# Antibody Fv against a putative 3-methyladenine DNA glycosylase: design notebook

The target was a putative 3-methyladenine DNA glycosylase from Bacteria.

Target sequence: MAAIRRTDLARSASVVAPWLLNKLLVSTVDGRTVAGRIAEVEAYEQDDPASHTFGGRTARNEVMFGRAGHLYVYLSYGIHFCANVVTGPEGSGEAVLIRSVAIESGLDDAAARRGDRPRRELSNGPGKLCQAFGVGLPHDGADLLAGGPVRLLDDGVAPPPHPLVGPRIGISKGVDTPWRFRVPAEGPTT

Starting design, heavy and light chains, each numbered sequentially: VH: EVQLVESGGGLVQPGGSLRLSCAASGFTFSDYAMHWVRQATGKGLEWVSGISLEGDSYYPDSVKGRFTISRENAKNSLYLQMNSLRAGDTAVYYCARAFMFQRYEAFGFDVWGQGTTVTVSS VL: DIQMTQSPSTLSASVGDRVTITCRASQSIRDYLAWYQQKPGKAPKLLIYKASTLFSGVPSRFSGSGSGTEFTLTISSLQPDDFATYYCKQDYEQTTFGQGTKVEIK

Structure prediction before any mutation:
Amino acid sequence: MAAIRRTDLARSASVVAPWLLNKLLVSTVDGRTVAGRIAEVEAYEQDDPASHTFGGRTARNEVMFGRAGHLYVYLSYGIHFCANVVTGPEGSGEAVLIRSVAIESGLDDAAARRGDRPRRELSNGPGKLCQAFGVGLPHDGADLLAGGPVRLLDDGVAPPPHPLVGPRIGISKGVDTPWRFRVPAEGPTT
Amino acid sequence: EVQLVESGGGLVQPGGSLRLSCAASGFTFSDYAMHWVRQATGKGLEWVSGISLEGDSYYPDSVKGRFTISRENAKNSLYLQMNSLRAGDTAVYYCARAFMFQRYEAFGFDVWGQGTTVTVSS
Amino acid sequence: DIQMTQSPSTLSASVGDRVTITCRASQSIRDYLAWYQQKPGKAPKLLIYKASTLFSGVPSRFSGSGSGTEFTLTISSLQPDDFATYYCKQDYEQTTFGQGTKVEIK
Repeated sequence: MAAIRRTDLARSASVVAPWLLNKLLVSTVDGRTVAGRIAEVEAYEQDDPASHTFGGRTARNEVMFGRAGHLYVYLSYGIHFCANVVTGPEGSGEAVLIRSVAIESGLDDAAARRGDRPRRELSNGPGKLCQAFGVGLPHDGADLLAGGPVRLLDDGVAPPPHPLVGPRIGISKGVDTPWRFRVPAEGPTT
Repeated sequence: EVQLVESGGGLVQPGGSLRLSCAASGFTFSDYAMHWVRQATGKGLEWVSGISLEGDSYYPDSVKGRFTISRENAKNSLYLQMNSLRAGDTAVYYCARAFMFQRYEAFGFDVWGQGTTVTVSS
Repeated sequence: DIQMTQSPSTLSASVGDRVTITCRASQSIRDYLAWYQQKPGKAPKLLIYKASTLFSGVPSRFSGSGSGTEFTLTISSLQPDDFATYYCKQDYEQTTFGQGTKVEIK
């Protein structure tokens, strides 16, 4: 198993995003291990009007301008957290939003956090996965490569060679930019 | 003009149920997270539910398991199903829109309805 | 839950006075704080978000400051329209409101 290097993540968000598909997100928050494969992501770059950093550096988005491989967490709409992997060179405000994770271990702990929702609903959205993994604002700025409670790992499962690509969800500007990437689903196609 | 109008309040016995509605107009409803906030007479404001753009719902412990928030984007409508009502649920219920600025995190509730009154009494 | 404590609970003031209301969080909420004004029988109105940013259309006599655990709403010269109840609200972790501060005419 090769470690993810910071240089792997120091590329532009639009390049890193599809590369993150099938990488492992691992949480040991509160002594509970939950792990799963990243299944859906979105890229945000600084010259992108949908990005938090389009208007420049602020106290809230400072983490996005830091070293690649750090987690940027914010509260969306007063309701749920969104977790982003910081990408690009230090000083560039870029990140990849994790939108969905397919949980492979720790299902009981994830379900307990999610109020015993069905497996398919534990982590198939940005707020859902943060709740399932115990990720919130205390983890904003955490180094995903430094062995802390939230980690990004590579066990050799490659990104899909042909991810599903499309426009991003829940934005009002840059709506046509095709920076949402998904692992192709297997099963009924409709 | 941006507007939220609540309805469905009324008198109900303890243990009973009510469904509140909120009709939205003047904005693209499907682009916004929505909330319910209540206020008992002479008391402060209490958040009681929120729903994301994608339909994911969130609740404080005081109402979890009893209240269900939902939305019908095609009808520009937000709902709150309230079951197993208690006297402590007596309040004015407001529908509120999460403030959206440049698509990222909400910074407050920028549009509120005028409220609908729920009274739980025997 | 993060508890938000406002002080004072009630404040008597005259038109023209400088009014200061404080809000304390039980843990750091960075700048995830908003202020609302509510008049009797009416829905709340957003005044300030991100601790210090004035919402569109709000008079410039309103200002907010603070970060972390301590926050202040200031009205530089109280006007007749400003007699109301004021609430702070945090969005750092699952939205909660302060208990409110009523500003009354002296």

Every structure and every outcome below was computed by a model; none was measured in an experiment.

## Heavy F107Q

The first candidate carried the substitution F107Q in CDR-H3 of the heavy chain. It brought no predicted change, so the starting design remained the incumbent. F107 had lain against target R60, a helix residue, and Q107 only grazed it. Light K50 moved onto R60, while heavy R103 lost its contact with target A50 and heavy A106 lost Y77. Glutamine is polar but uncharged, so it probably had little to offer an arginine in place of the lost ring contact.

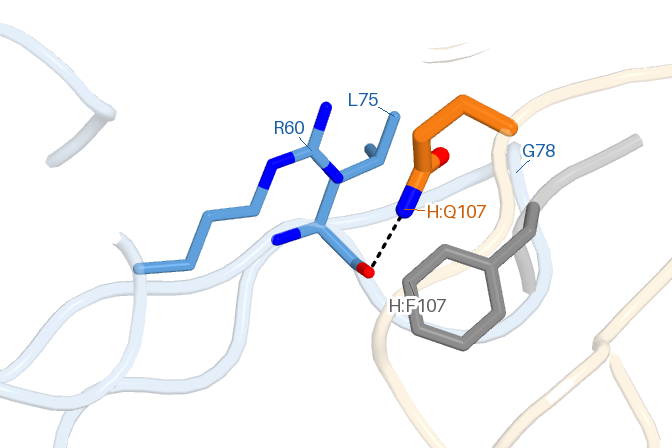
Heavy F107Q, with the old side chain in gray, the new one in orange and target residues R60, L75 and G78 in blue. Here and below, any dashes link polar atoms that lie close in one sampled model; the text counts only contacts that most of the models share.

## Heavy S52N

Next came S52N, in CDR-H2 of the heavy chain. The result was a predicted gain, and this candidate became the incumbent. S52 had made only slight contact with target I79 and H80. N52 rested against Y77 and hydrogen-bonded to H80. Nearby, heavy Y58 added contacts with G127 and the backbone of K128, and heavy Y104 reached I171, though light D31 lost some of its packing on R60. A likely reason is that asparagine, longer than serine and still polar, could reach a polar partner that serine did not.

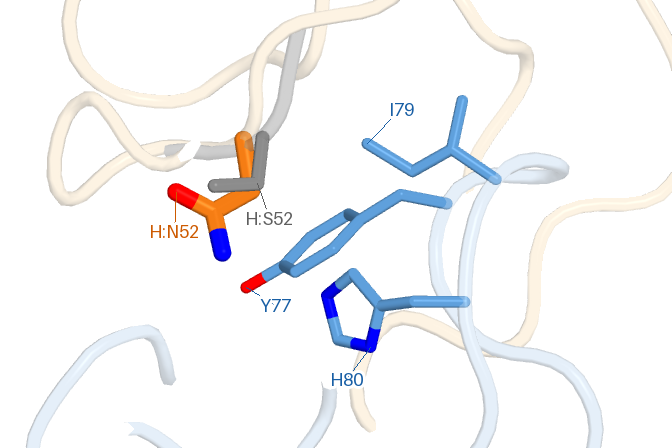
Heavy S52N beside target residues Y77, I79 and H80.

## Heavy A33Y + D56Y

This candidate put tyrosine at two heavy-chain positions, A33 in CDR-H1 and D56 in CDR-H2. It suffered a large predicted loss, and the incumbent stayed. A33 had been a small contact on target Y77, while D56 had paired its negative charge with the positive charge of K128. The model placed neither tyrosine with confidence, so there were no new contacts to read. Tyrosine cannot replace the charge of D56, and it is far bulkier than A33; either could have contributed, but the pair was never separated.

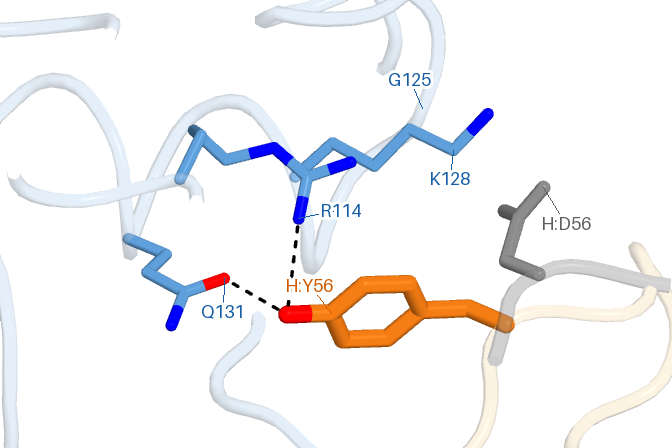
Heavy D56Y, with target residues R114, G125, K128 and Q131.

## Heavy Y58F

Y58F removed a single hydroxyl group from a CDR-H2 side chain of the heavy chain. A predicted gain followed, and the candidate was carried forward. Y58 had packed against target I79, H80 and G127 and hydrogen-bonded to the backbone of K128. F58 gave up that hydrogen bond, kept the three packing contacts and added Q131, while heavy N52 settled against H80. The ring seems to have mattered more here than the hydroxyl, perhaps because phenylalanine is the less polar of the two and much of this contact is packing.

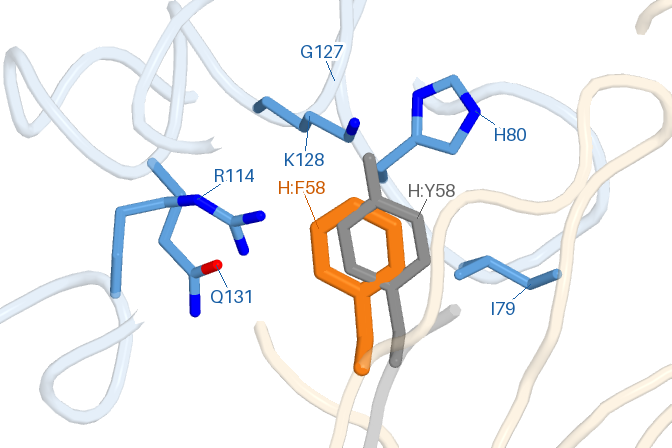
Heavy Y58F among target residues I79, H80, R114, G127, K128 and Q131.

## Heavy G50F

At the start of CDR-H2, G50F replaced the smallest heavy-chain residue with a large aromatic one. This was a large predicted loss, and the incumbent was kept. G50 had come only marginally close to target I79, and F50 had no reliable placement. Glycine has no side chain beyond a hydrogen, so the probable problem was bulk: the site may have no room for a ring.

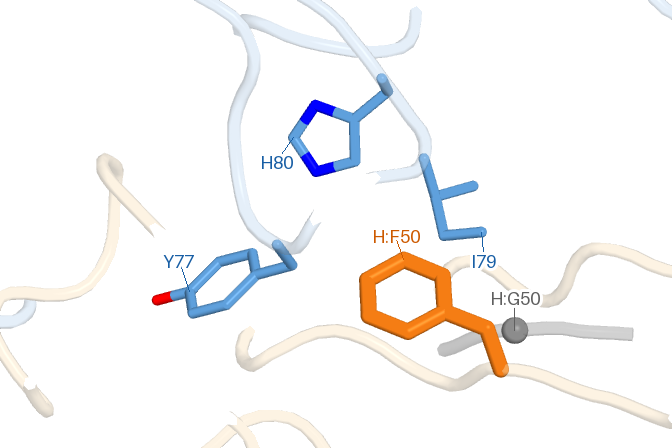
Heavy G50F, with target residues Y77, I79 and H80.

## Heavy E54R

E54R reversed the charge of another CDR-H2 side chain on the heavy chain. No predicted change resulted, and the incumbent held its place. E54 had formed a salt bridge with target R99 and packed against I169. R54 lost both and left two positive charges near each other. On charge alone a loss would have been expected, and the contacts do not explain why none appeared. The salt bridge may simply have counted for little in this prediction.

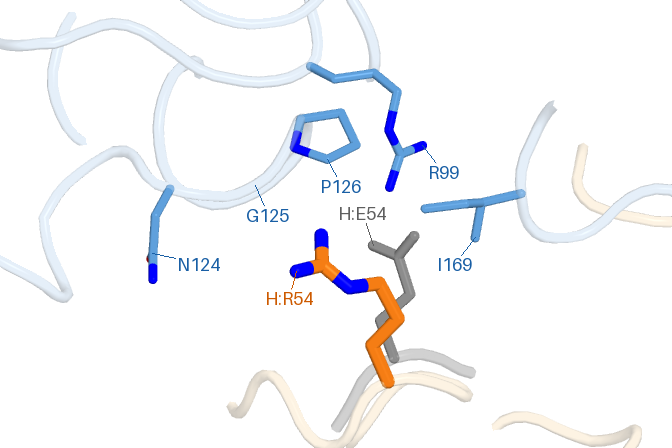
Heavy E54R, with target residues R99, N124, G125, P126 and I169.

## Heavy Y104K + light D91F

Here one substitution fell in each chain: Y104K in heavy CDR-H3 and D91F in light CDR-L3. Together they produced no predicted change, and the incumbent was retained. Y104 had packed against target H52 and hydrogen-bonded to its backbone; K104 lay against Y77 instead. On the light chain, D91 had touched L75, and F91 covered both L75 and G78, while light Y32 drew away from L75. Contacts were exchanged rather than clearly added, which fits an even result, though opposing effects from the two substitutions could also have cancelled.

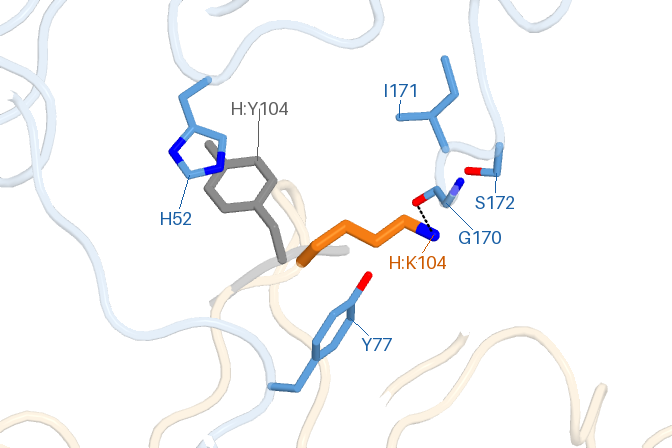
Heavy Y104K, with target residues H52, Y77, G170, I171 and S172.

## Heavy Y104V + F107E

Two CDR-H3 positions of the heavy chain, both tested before with other residues, changed together in this candidate. It showed a predicted gain and became the incumbent. Y104 gave way to a smaller V104 that packed against target H52 and Y74, with a backbone-to-backbone hydrogen bond to Y77. F107 had packed on R60, and E107 formed a salt bridge with it; heavy N52 lost its packing on H80. Opposite charges suit each other, so E107 offered R60 something that neither phenylalanine nor the neutral glutamine could. The share owed to each substitution remains unknown.

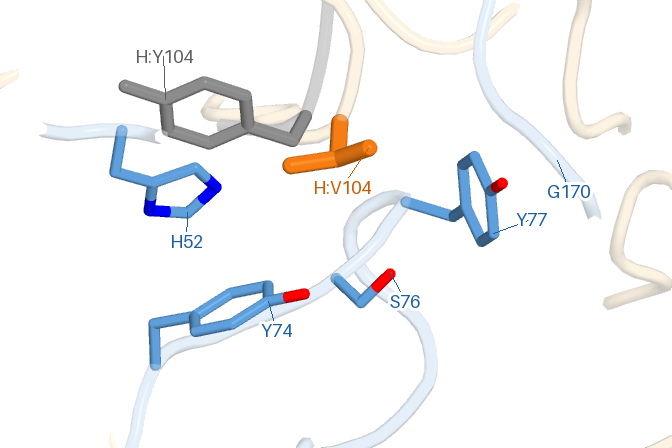
Heavy Y104V, with target residues H52, Y74, S76, Y77 and G170.

## Heavy G50A + light Y32Q

This candidate joined G50A in heavy CDR-H2 to Y32Q in light CDR-L1. The outcome was a large predicted loss, leaving the incumbent in place. G50 had only skirted target I79, whereas light Y32 had spread its ring over R60, L75 and L137. Neither replacement was placed with confidence. Glutamine lacks the aromatic ring that made those contacts, and even alanine adds bulk where glycine had none, but the trial cannot say which substitution did the damage.

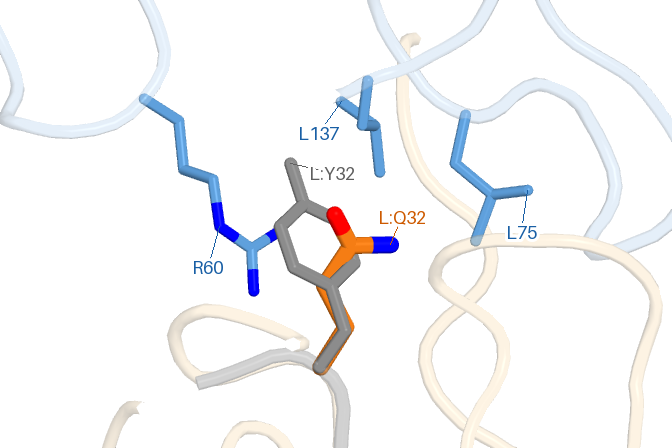
Light Y32Q, laid onto the earlier design's pose, with target residues R60, L75 and L137.

## Light T95I

T95I exchanged a polar CDR-L3 side chain on the light chain for a greasy one. It led to a large predicted loss, and the incumbent survived. T95 had made a marginal contact with target G78, and I95 packed more firmly there. Heavy N52 regained H80, while heavy F58 lost K128. These modest shifts do not account for so large a drop, and the cause is left open.

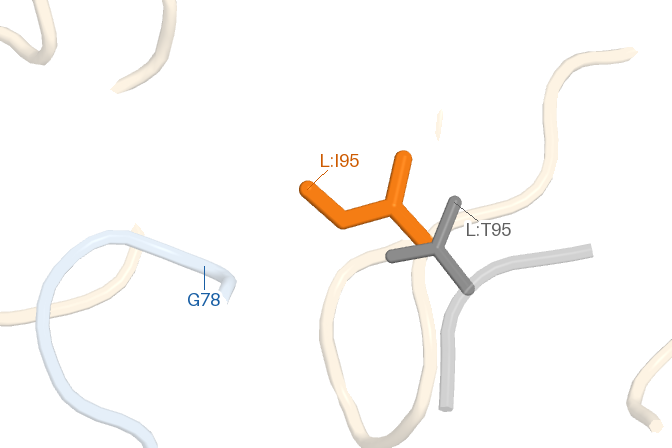
Light T95I beside target residue G78.

## Heavy M100D

M100D placed a negative charge in the middle of heavy CDR-H3. There was no predicted change, and the incumbent stayed. Neither M100 nor D100 held a lasting contact with the target. Around them, heavy E105 gained a hydrogen bond to T58 and heavy E107 packed on L75, while heavy R103 lost I171 and heavy A106 lost Y77. A side chain without a steady partner would be expected to tolerate such a swap.

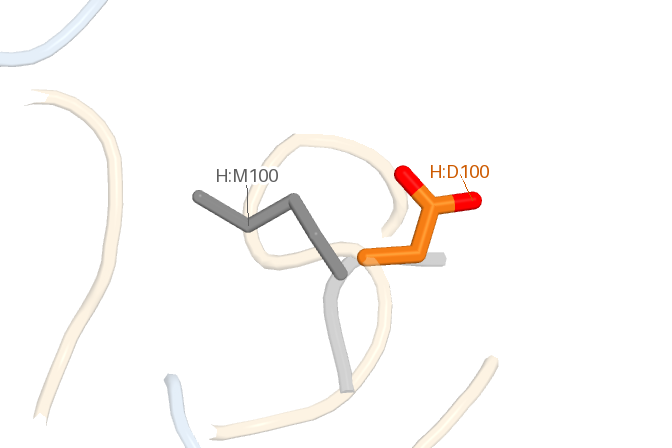
Heavy M100D, with no target residue close enough to be drawn.

## Heavy L53F + light Y92N

L53F enlarged a side chain in heavy CDR-H2, and Y92N shortened one in light CDR-L3. The pair brought a large predicted loss, and the incumbent was kept. L53 had packed on target Y77; F53 kept that and added I169 and G170. Y92 had covered L137 and P138, but N92 held only L137. Elsewhere, heavy N52 lost Y77 and light Y32 lost both L75 and L137. The loss of an aromatic ring beside nonpolar L137 and P138 is one plausible cause, although L53F cannot be cleared.

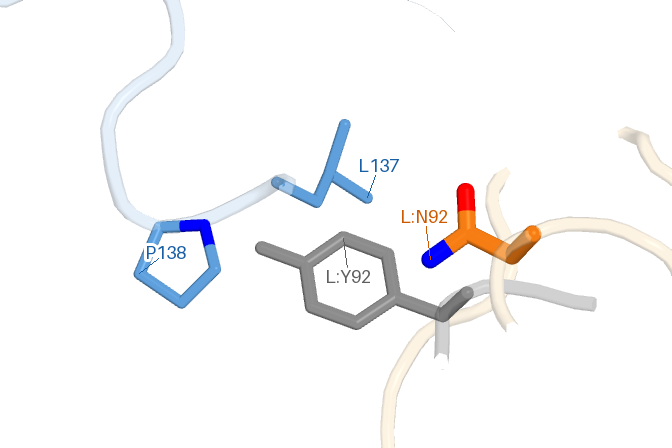
Light Y92N, with target residues L137 and P138.

## Heavy L53P

The same CDR-H2 position then received proline, with nothing else altered. The candidate showed no predicted change, so the incumbent remained. P53 packed on target Y77 just as L53 had. Heavy N52 regained H80, but heavy H35 lost its hydrogen bond to the backbone of Y77. Both side chains are nonpolar, which probably explains why one could stand in for the other.

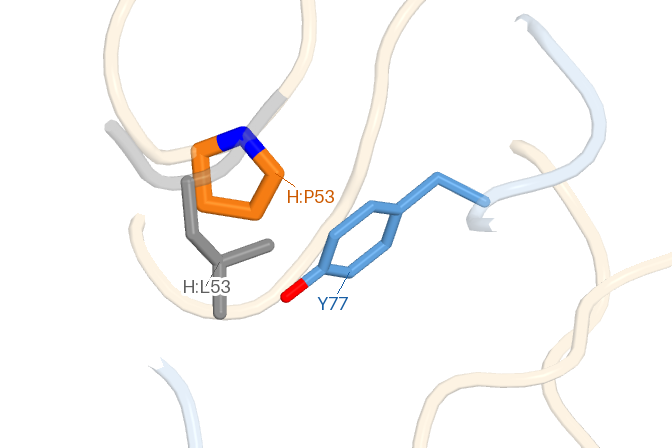
Heavy L53P beside target residue Y77.

## Heavy L53P + A98V + E107D, light D91Q

Four substitutions came together here: L53P in heavy CDR-H2, A98V and E107D in heavy CDR-H3, and D91Q in light CDR-L3. This was a predicted gain, and the candidate became the incumbent. P53 still packed on target Y77. V98 made firm contact with Y77, where A98 had only brushed it, and D107 preserved the salt bridge with R60. Q91 kept L75, added G78 and hydrogen-bonded to the backbone of G78. Heavy A33 also reached I79, and light Y92 hydrogen-bonded to the backbone of L137. L53P alone had been neutral, so the gain probably came from the other substitutions or from the combination.

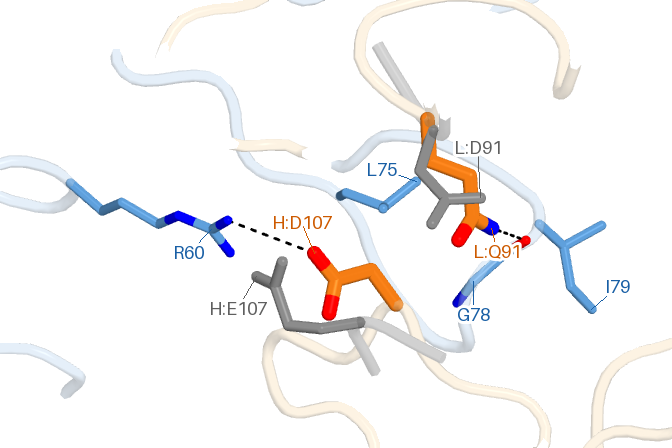
Light D91Q and heavy E107D, with target residues R60, L75, G78 and I79.

## The final design

The last incumbent was the best design overall, with a large predicted gain over the start.

Final design, heavy and light chains: VH: EVQLVESGGGLVQPGGSLRLSCAASGFTFSDYAMHWVRQATGKGLEWVSGINPEGDSFYPDSVKGRFTISRENAKNSLYLQMNSLRAGDTAVYYCARVFMFQRVEADGFDVWGQGTTVTVSS VL: DIQMTQSPSTLSASVGDRVTITCRASQSIRDYLAWYQQKPGKAPKLLIYKASTLFSGVPSRFSGSGSGTEFTLTISSLQPDDFATYYCKQQYEQTTFGQGTKVEIK

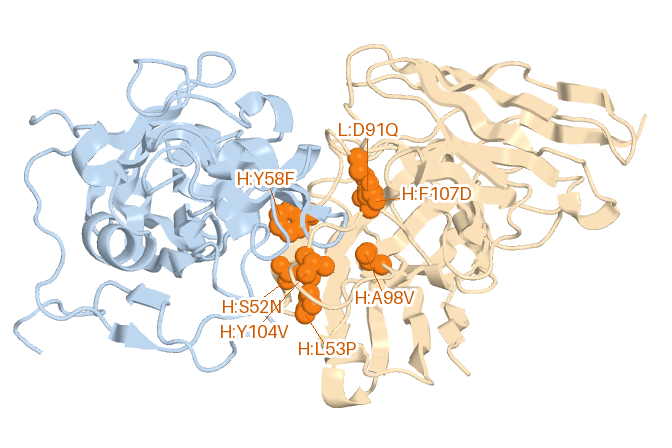
The whole final complex, with the target in pale blue, the binder in pale orange and the side chains that differ from the start as orange spheres.

## What this target wants from a binder

The predictions favor a heavy chain that fits closely around target Y77, I79 and H80. Position 58 did better with phenylalanine than with tyrosine, and position 52 with asparagine than with serine. Position 53 accepted leucine or proline equally; phenylalanine appeared only in a losing pair. Valine at 98 arrived within a winning group, so its own value is unproven. Glycine at 50 is best left alone: phenylalanine failed there by itself, and alanine failed alongside another substitution.

Charge appears to matter near target R60 and K128. An acidic residue at heavy 107 accompanied both gains involving that position, whereas neutral glutamine changed nothing. Keeping D56 opposite K128 is the cautious choice, as its only replacement lost in a pair. Opposite charge was no guarantee, though, since reversing E54 near R99 made no predicted difference.

On the light chain, the aromatic rings of Y32 and Y92 cover L137 and its neighbors, and the candidates that removed either one lost heavily, each time with a second substitution present. Glutamine at 91 is promising but not isolated. T95 should stay, since isoleucine alone brought a large loss that the contacts do not explain. Heavy position 100, with no steady partner on the target, looks the freest to vary.